Student: I have two sequences here. What is the target, and what is the binder?
Target sequence: MDDTIRSPAGGDPVRRYLAARGLDTRLAHFEGSEFVLGRRVEWGELELSYRFQDGVVFICSVESLRPPEGIGGAVKRLVELLLDIAHEVPEVKEIRGLVTDDAGDREQRIARVRLKQVLMAEGAIEVEYDGARWLSLKVRS
Starting nanobody sequence: DVQLVESGGGLVQPGGSLRLSCAASESQSPYWYMAWYRQGPGEQRELVAVIADFGYTGYADSVKGRFTISRDNAKNMVYLLMSNLRPEDTAVYYCNRSRDGPWGQGTQVTVSS

Structure prediction before any mutation:
Amino acid sequence: MDDTIRSPAGGDPVRRYLAARGLDTRLAHFEGSEFVLGRRVEWGELELSYRFQDGVVFICSVESLRPPEGIGGAVKRLVELLLDIAHEVPEVKEIRGLVTDDAGDREQRIARVRLKQVLMAEGAIEVEYDGARWLSLKVRS
Amino acid sequence: DVQLVESGGGLVQPGGSLRLSCAASESQSPYWYMAWYRQGPGEQRELVAVIADFGYTGYADSVKGRFTISRDNAKNMVYLLMSNLRPEDTAVYYCNRSRDGPWGQGTQVTVSS
Repeated sequence: MDDTIRSPAGGDPVRRYLAARGLDTRLAHFEGSEFVLGRRVEWGELELSYRFQDGVVFICSVESLRPPEGIGGAVKRLVELLLDIAHEVPEVKEIRGLVTDDAGDREQRIARVRLKQVLMAEGAIEVEYDGARWLSLKVRS
Repeated sequence: DVQLVESGGGLVQPGGSLRLSCAASESQSPYWYMAWYRQGPGEQRELVAVIADFGYTGYADSVKGRFTISRDNAKNMVYLLMSNLRPEDTAVYYCNRSRDGPWGQGTQVTVSS
């Protein structure tokens, strides 16, 4: 687990897939610190920060790059990218993300609520662990 | 416009333990990530620990193995359990989602024999 986070240059098949699609990723650090959360990729009006570990794509954050006119459409296109990753990258078994949001940032909250709606329409289920609700979309056993 | 309130600091002997708490205001959710920072006298504020989704945690080397960050999403609380405290852990501790602020009052931890 540590190797992927601390040495992200190797072994990230999601990064390789995105690069083959012409999408560059960058390391996603926590607030400019040395702590690597994963990688970031821009997709339309949104930026996805993700982490790939043990067959799971974790959705670490989804941020608005500019005020979206159609936030629901932007999120739907992001989920389509995530599903493409899951279908085309055989190492990916599951997509996980936190279900909700009750955050104060309105754009982030709307995006997270919409992400939940779109992922559940694609077959994600809500699971609960340690007082938190997660979305889990399994794509391979 | 999140409000974060730190508590749980105090005076403790070397080797002791404290648990700090970070309470988020209504409607604030630290579901994606939250961090603890500390600032000693005359020093810059430094990142101590981070917690993100799915149990991901990260720690500064100086506290690794001694501090544990955790959270209770049902209560909108983030905690820092500090064990085996040392005099160099003396600082004001803050929780925040952004290194740029805004910062709360923090909670003072003093480790002294």

Tutor: The target is a secretion protein from Burkholderiaceae, and the sequence may be only one domain of it. The binder is a nanobody, numbered here sequentially along the chain shown. All structures and outcomes we discuss are computed, not measured, so whether anything really binds is unknown.

Student: What does the target's site look like?

Tutor: It mixes strands and loops. Greasy residues such as Phe30, Phe35, Leu37, Phe58, Leu98 and Trp134 sit among charged ones: Asp3, Glu31, Arg51, Arg96, Asp102, Asp130 and Arg133. The starting nanobody has no reliably modelled placement on it, so its contacts can't be described.

Student: Trial 1 takes that start as the running best and makes Gln28Lys in CDR1 and Arg97Lys in CDR3. So if I introduce both, does binding go down?

Tutor: No, it is predicted to hold about steady, and the running best stays as it was. Lys28 rests against the target's Asp102, a plausible match of opposite charges, while Lys97 only grazes Phe30 and Glu31. Without a trustworthy earlier placement, we can't say what either replaces.

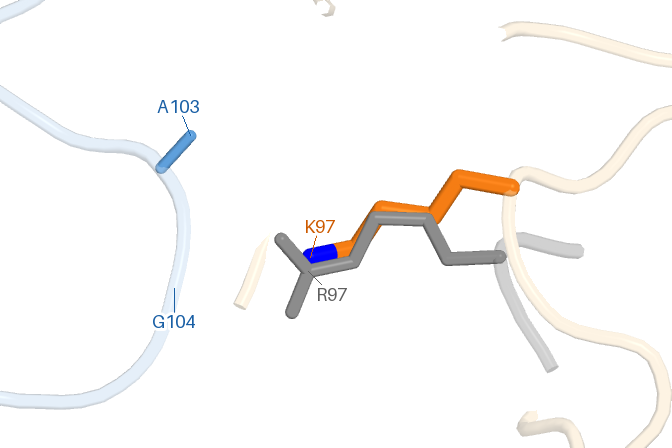
Close-up of the binder's Arg97Lys, old side chain in gray and new one in orange, with target residues Ala103 and Gly104 in blue. The close-ups each come from a single predicted structure, whose polar contacts are dashed; the text follows the consensus of the predictions, so the two can differ.

Student: Trial 2 puts Gln28Leu and Ser29Glu, both in CDR1, on the same start. Would you expect them to destabilise the binder–target complex?

Tutor: No, complex stability likely stays about the same, so neither mutation is kept. Glu29 forms a salt bridge with the target's Arg133, while Leu28 finds no lasting partner. The contacts don't explain why the salt bridge brings no predicted gain.

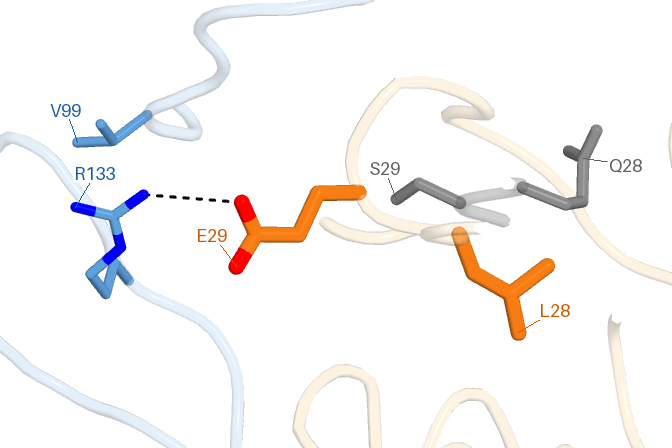
Close-up of Ser29Glu and Gln28Leu, the old binder laid onto the new pose, with target residues Val99 and Arg133.

Student: Trial 3 pairs Tyr31Gln in CDR1 with Phe54His in CDR2. How would they change the binder's engagement with the target?

Tutor: They leave predicted engagement about unchanged, and the start remains the running best. Neither the old nor the new side chains have a dependable modelled position, so the contacts teach nothing about either residue yet.

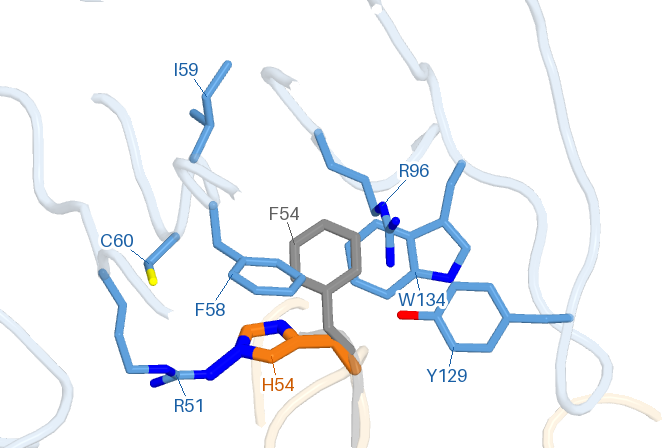
Close-up of Phe54His, with target residues Arg51, Phe58, Ile59, Cys60, Arg96, Tyr129 and Trp134.

Student: In trial 4 the start receives Tyr31Lys and Trp32Ser in CDR1, plus Val50Trp in CDR2. Would that be a step backward for this binder?

Tutor: Yes, predicted binding worsens, and all three are dropped. With no reliable placement before or after, the contacts can't say why, or which of the three is responsible.

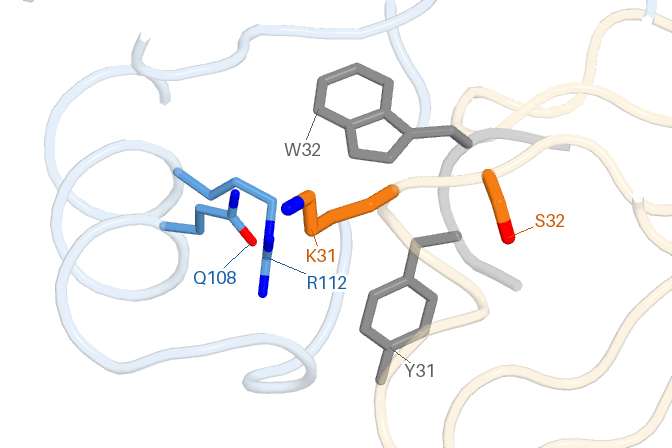
Close-up of Trp32Ser and Tyr31Lys, the old binder laid onto the new pose, with target residues Gln108 and Arg112.

Student: Trial 5 makes Pro30Asn in CDR1 and Tyr56Trp in CDR2, again on the start. Categorise the pair: affinity-enhancing, affinity-reducing, or affinity-neutral.

Tutor: Affinity-enhancing, by prediction, so Asn30 and Trp56 are carried forward in a new running best. Trp56 lies against the target's Phe35, Val36, Leu37 and Arg51, and its side chain hydrogen-bonds to the backbone of Val36. Asn30 just brushes Asp101. A broad aromatic ring plausibly suits that greasy patch, though the two mutations are not tested apart.

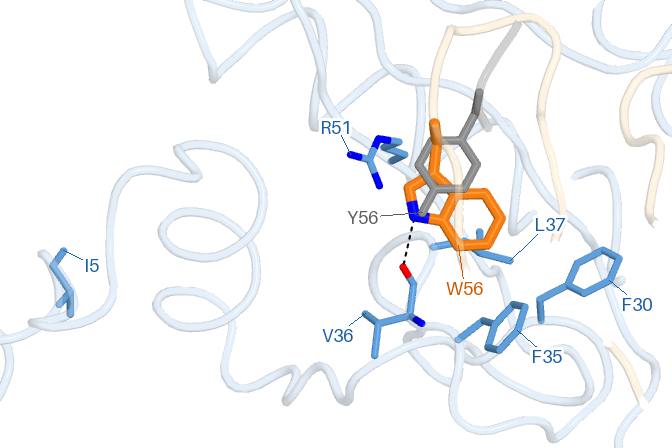
Close-up of Tyr56Trp, with target residues Ile5, Phe30, Phe35, Val36, Leu37 and Arg51.

Student: Trial 6 adds Tyr33Trp in CDR1 and Ser98Gly in CDR3 to the running best. So if I introduce them, does binding go down?

Tutor: Yes, it is predicted to drop, and both are discarded. Before, Tyr33 sits against the target's Phe30 and Ser98 skims Glu31. Afterwards neither position is modelled reliably, so the cause stays open and neither mutation can be blamed alone.

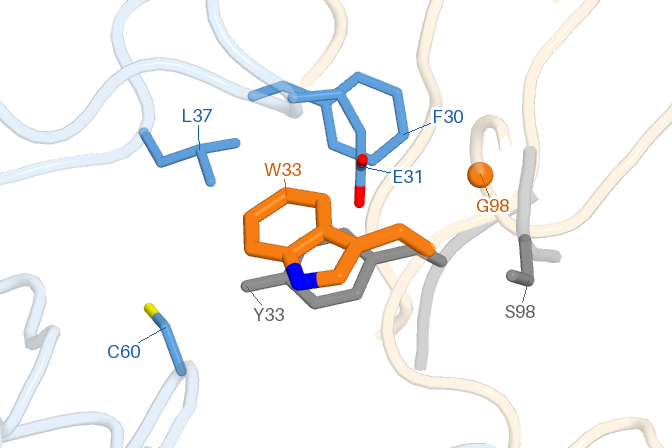
Close-up of Tyr33Trp and Ser98Gly, with target residues Phe30, Glu31, Leu37 and Cys60.

Student: Trial 7 combines Trp32Leu and Tyr33Ile in CDR1 with Asp53Leu in CDR2. Would you expect them to destabilise the complex?

Tutor: No, the complex is likely stabilised, and all three join the running best. Trp32 touches the target's Gly97 and Leu98; Leu32 reaches Cys60, Leu98 and Trp134. Ile33 keeps Tyr33's contact with Phe30 and adds Leu37. Asp53 meets only Trp134, whereas Leu53 also meets Leu98 and Ala132. Swapping a charge for a greasy side chain plausibly helps there, but the whole pose shifts, so credit can't be divided.

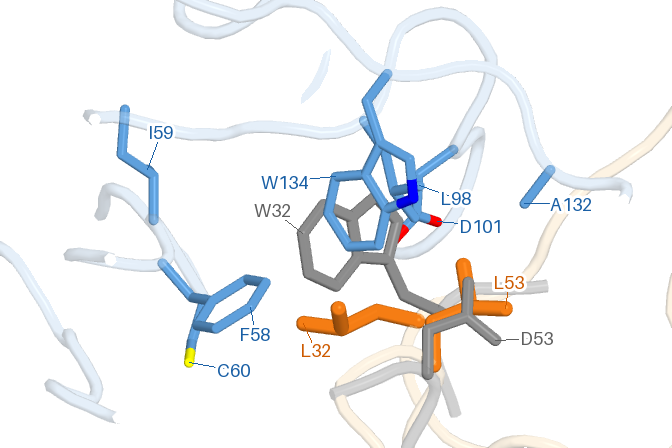
Close-up of Trp32Leu and Asp53Leu, with target residues Phe58, Ile59, Cys60, Leu98, Asp101, Ala132 and Trp134.

Student: Trial 8 makes two CDR2 mutations in the running best, Phe54Arg and Trp56Pro. How would they change engagement with the target?

Tutor: They weaken predicted engagement, so Phe54 and Trp56 stay. Phe54 lies against the target's Arg51, Phe58 and Cys60, and its backbone hydrogen-bonds to Gln53. Arg54 keeps only Phe58 among these; it gains a salt bridge with Asp130 but sits near the like-charged Arg96. Pro56 gives up all of Trp56's partners and touches Thr4 instead. Lost aromatic contact is a likely reason, shared between the two.

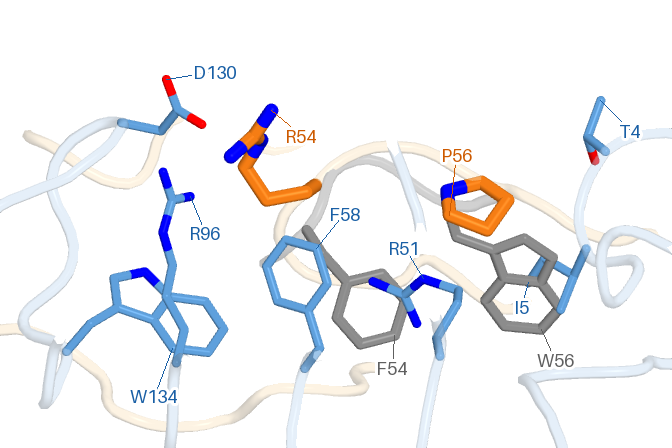
Close-up of Phe54Arg and Trp56Pro, with target residues Thr4, Ile5, Arg51, Phe58, Arg96, Asp130 and Trp134.

Student: Trial 9 tries Ile33Glu in CDR1 and Trp56Phe in CDR2. Would this be a step backward for the binder?

Tutor: Yes, binding is predicted to worsen, and the running best is unchanged. Phe56 holds on to the target's Arg51 but loses Phe35, Val36 and Leu37, perhaps because its ring is smaller. Glu33 still lies against Phe30 and Leu37, yet a charge is a poor match for such greasy neighbours. Either mutation could be the cause.

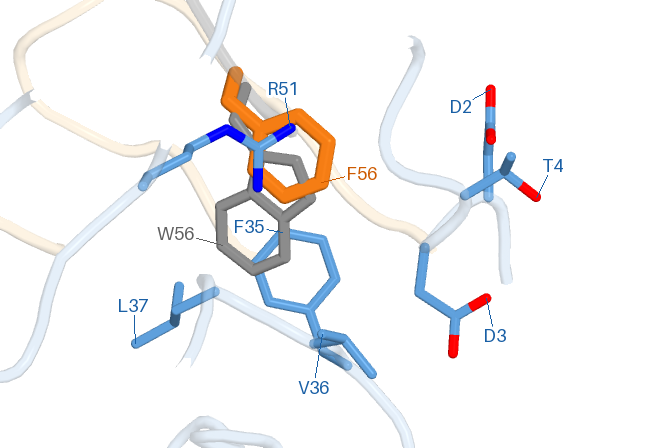
Close-up of Trp56Phe, with target residues Asp2, Asp3, Thr4, Phe35, Val36, Leu37 and Arg51.

Student: Trial 10 makes Ile33Leu in CDR1 and Ala35Tyr, also in CDR1. Categorise them: affinity-enhancing, affinity-reducing, or affinity-neutral.

Tutor: Affinity-reducing, and by a large predicted margin, so neither is kept. In the running best, Ile33 meets the target's Phe30 and Leu37, and Ala35 meets Phe30. With both mutations, the model no longer places these residues dependably. Tyrosine is much bulkier than alanine and may not fit, but the trial doesn't separate the two.

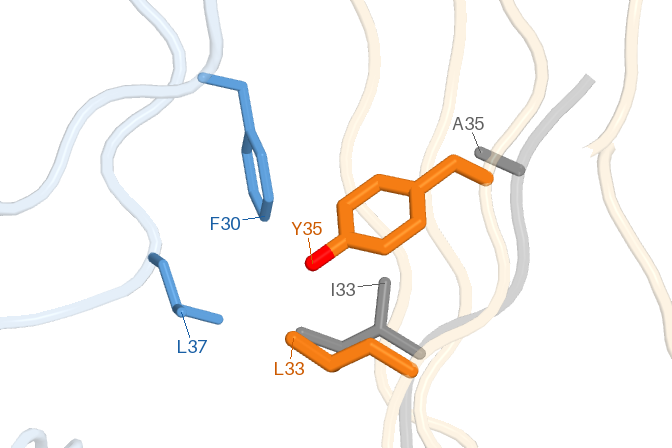
Close-up of Ile33Leu and Ala35Tyr, with target residues Phe30 and Leu37.

Student: Trial 11 takes the running best and adds Tyr31Thr in CDR1, Val50Gly in CDR2 and Arg99Tyr in CDR3. So if I introduce these, does binding go down?

Tutor: No, it is predicted to hold about steady, and the running best stands. Tyr99 keeps its backbone hydrogen bond to the target's Glu31 and its contact there, losing only the side chain's hydrogen bond to Glu31's backbone. Gly50 merely grazes Phe35, where Val50 rests against Phe30 and Phe35. Thr31 makes slight contact with Leu98, as Tyr31 does, and with Asp101. Surviving contacts at Glu31 may soften the losses.

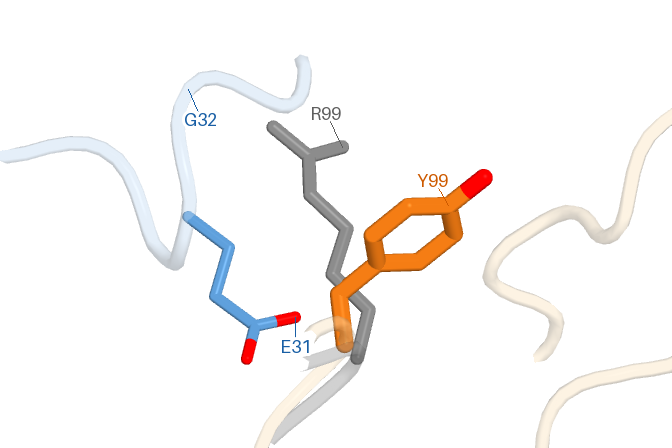
Close-up of Arg99Tyr, with target residues Glu31 and Gly32.

Student: Trial 12 tests Leu32Phe in CDR1 with Val50Tyr in CDR2. Would you expect them to destabilise the complex?

Tutor: No, complex stability likely stays about the same, so neither is carried forward. Phe32 keeps the target's Cys60 and Leu98 but loses Trp134. Tyr50 keeps Phe30 and Phe35 and adds Leu37. Gains and losses plausibly offset each other.

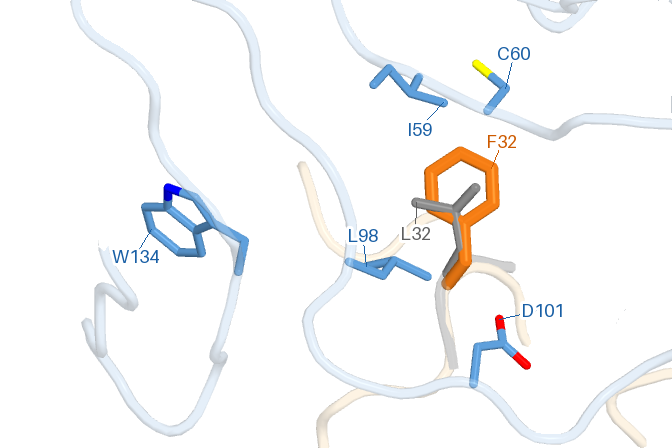
Close-up of Leu32Phe, with target residues Ile59, Cys60, Leu98, Asp101 and Trp134.

Student: Trial 13 puts Gln28Leu in CDR1 and Gly58Ile in CDR2 on the running best. How would they change engagement?

Tutor: They strengthen predicted engagement, and both are carried forward. Gly58 only skims the target's Phe35, while Ile58 rests against Asp3, Phe35 and Leu37. Leu28 gives up a slight touch on Thr100 and finds nothing lasting. The pose also shifts, bringing Phe54 onto Arg96, Gly97 and Trp134. Added greasy surface at position 58 is the likelier help, but the pair isn't separated.

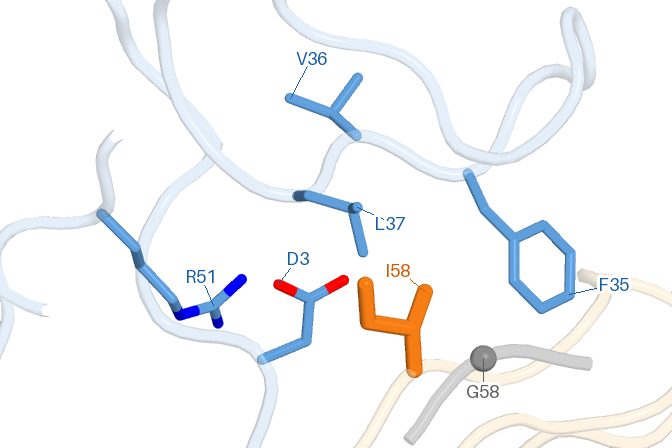
Close-up of Gly58Ile, with target residues Asp3, Phe35, Val36, Leu37 and Arg51.

Student: Trial 14 makes Phe54Ala in CDR2 and Ser98Arg in CDR3. Would that be a step backward?

Tutor: Yes, binding is predicted to worsen greatly, and the running best stays. Phe54 lies against the target's Phe58, Arg96, Gly97 and Trp134; the much smaller Ala54 keeps only Phe58 and Trp134. Arg98 skims Glu31 just as Ser98 does. Lost bulk at position 54 is a reasonable suspect, though Arg98 is present too.

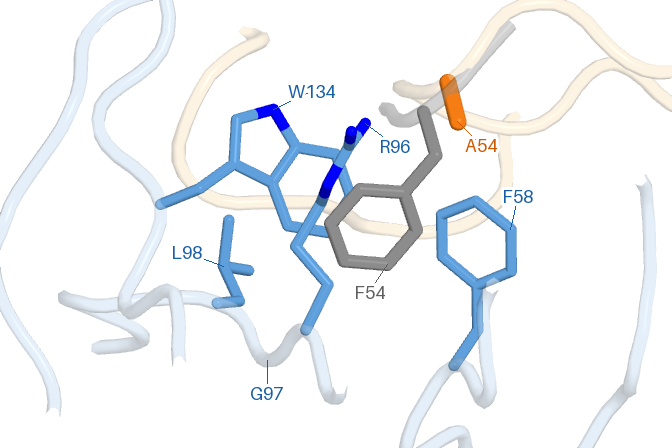
Close-up of Phe54Ala, with target residues Phe58, Arg96, Gly97, Leu98 and Trp134.

Student: Trial 15 repeats Ser98Arg, now with Ala52Ser in CDR2. Categorise the pair: affinity-enhancing, affinity-reducing, or affinity-neutral.

Tutor: About affinity-neutral, by prediction, so neither is kept. Position 52 has no lasting target contact before or after, and Arg98 again only skims Glu31. Since Ser98Arg does little harm here, suspicion for trial 14's large loss falls more heavily on Phe54Ala.

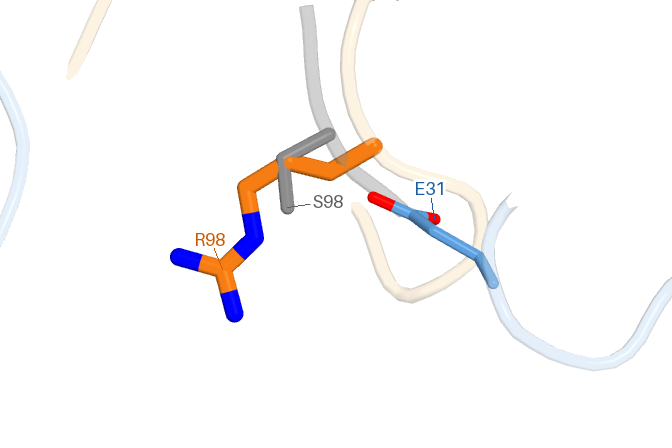
Close-up of Ser98Arg, with target residue Glu31.

Student: Trial 16 makes Phe54Met in CDR2 and Arg97Lys in CDR3. So if I introduce them, does binding go down?

Tutor: Yes, it is predicted to drop by a large margin, and both are rejected. Surprisingly, Met54 keeps all of Phe54's target partners, adds Leu98, and gains a backbone hydrogen bond to Arg96. Lys97 grazes Phe30 and Glu31 as Arg97 does. The contacts don't explain the loss, and the trial doesn't isolate either mutation.

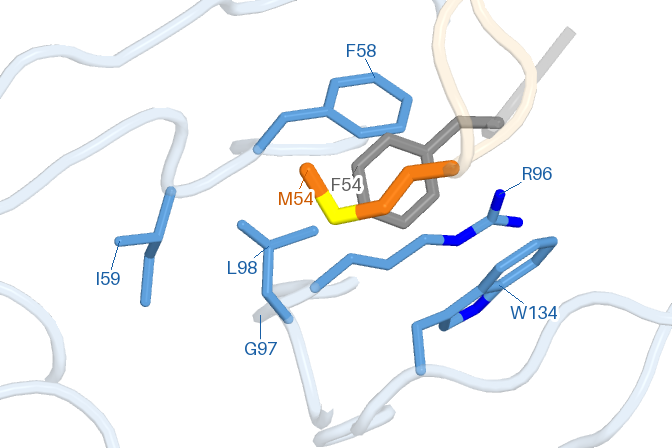
Close-up of Phe54Met, with target residues Phe58, Ile59, Arg96, Gly97, Leu98 and Trp134.

Student: Which design ends up as the overall best?

Tutor: The one from trial 13, predicted to bind far better than the start. It carries Gln28Leu, Pro30Asn, Trp32Leu, Tyr33Ile, Asp53Leu, Tyr56Trp and Gly58Ile.
Final nanobody sequence: DVQLVESGGGLVQPGGSLRLSCAASESLSNYLIMAWYRQGPGEQRELVAVIALFGWTIYADSVKGRFTISRDNAKNMVYLLMSNLRPEDTAVYYCNRSRDGPWGQGTQVTVSS

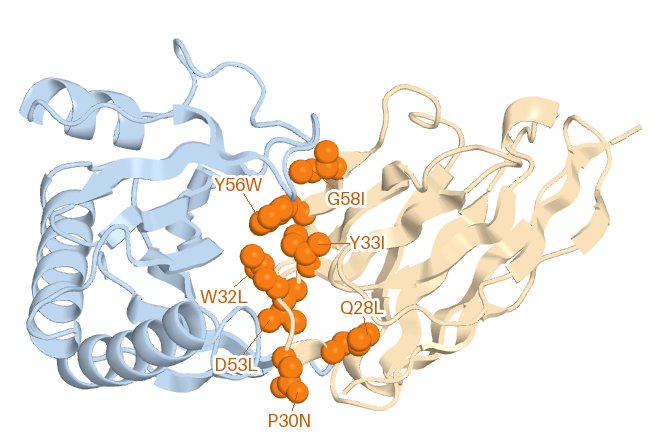
The whole final complex, target in pale blue and binder in pale orange, with the side chains that differ from the start as orange spheres.

Student: So what does this target want from a binder?

Tutor: The predictions favor a greasy, partly aromatic CDR2. Position 56 wants tryptophan against the target's Leu37, Arg51 and Phe58; phenylalanine and proline both appear in losing pairs. Position 54 wants phenylalanine against Phe58, Arg96, Gly97 and Trp134; arginine, alanine and methionine all come with losses, though never tested alone. Leucine at 53 and isoleucine at 58 add greasy contact, each credited only alongside other mutations.

Student: And outside CDR2?

Tutor: In CDR1, isoleucine at 33 meets Phe30, and the trials with tryptophan, glutamate or leucine there all fare worse, each with a partner mutation. Leucine at 32 works against Cys60 and Leu98, and phenylalanine seems tolerable. In CDR3, Arg99 anchors to Glu31, but tyrosine may serve too. Position 50 looks forgiving in the later pose, with glycine and tyrosine both in neutral trials.

Student: What should I avoid?

Tutor: The predictions advise against shrinking or charging position 54, trimming Trp56, or putting a charge at 33, and they urge caution with bulk at 35. They also warn against judging by contacts alone: a new salt bridge brings no gain in trial 2, and methionine's full set of contacts doesn't prevent a loss in trial 16.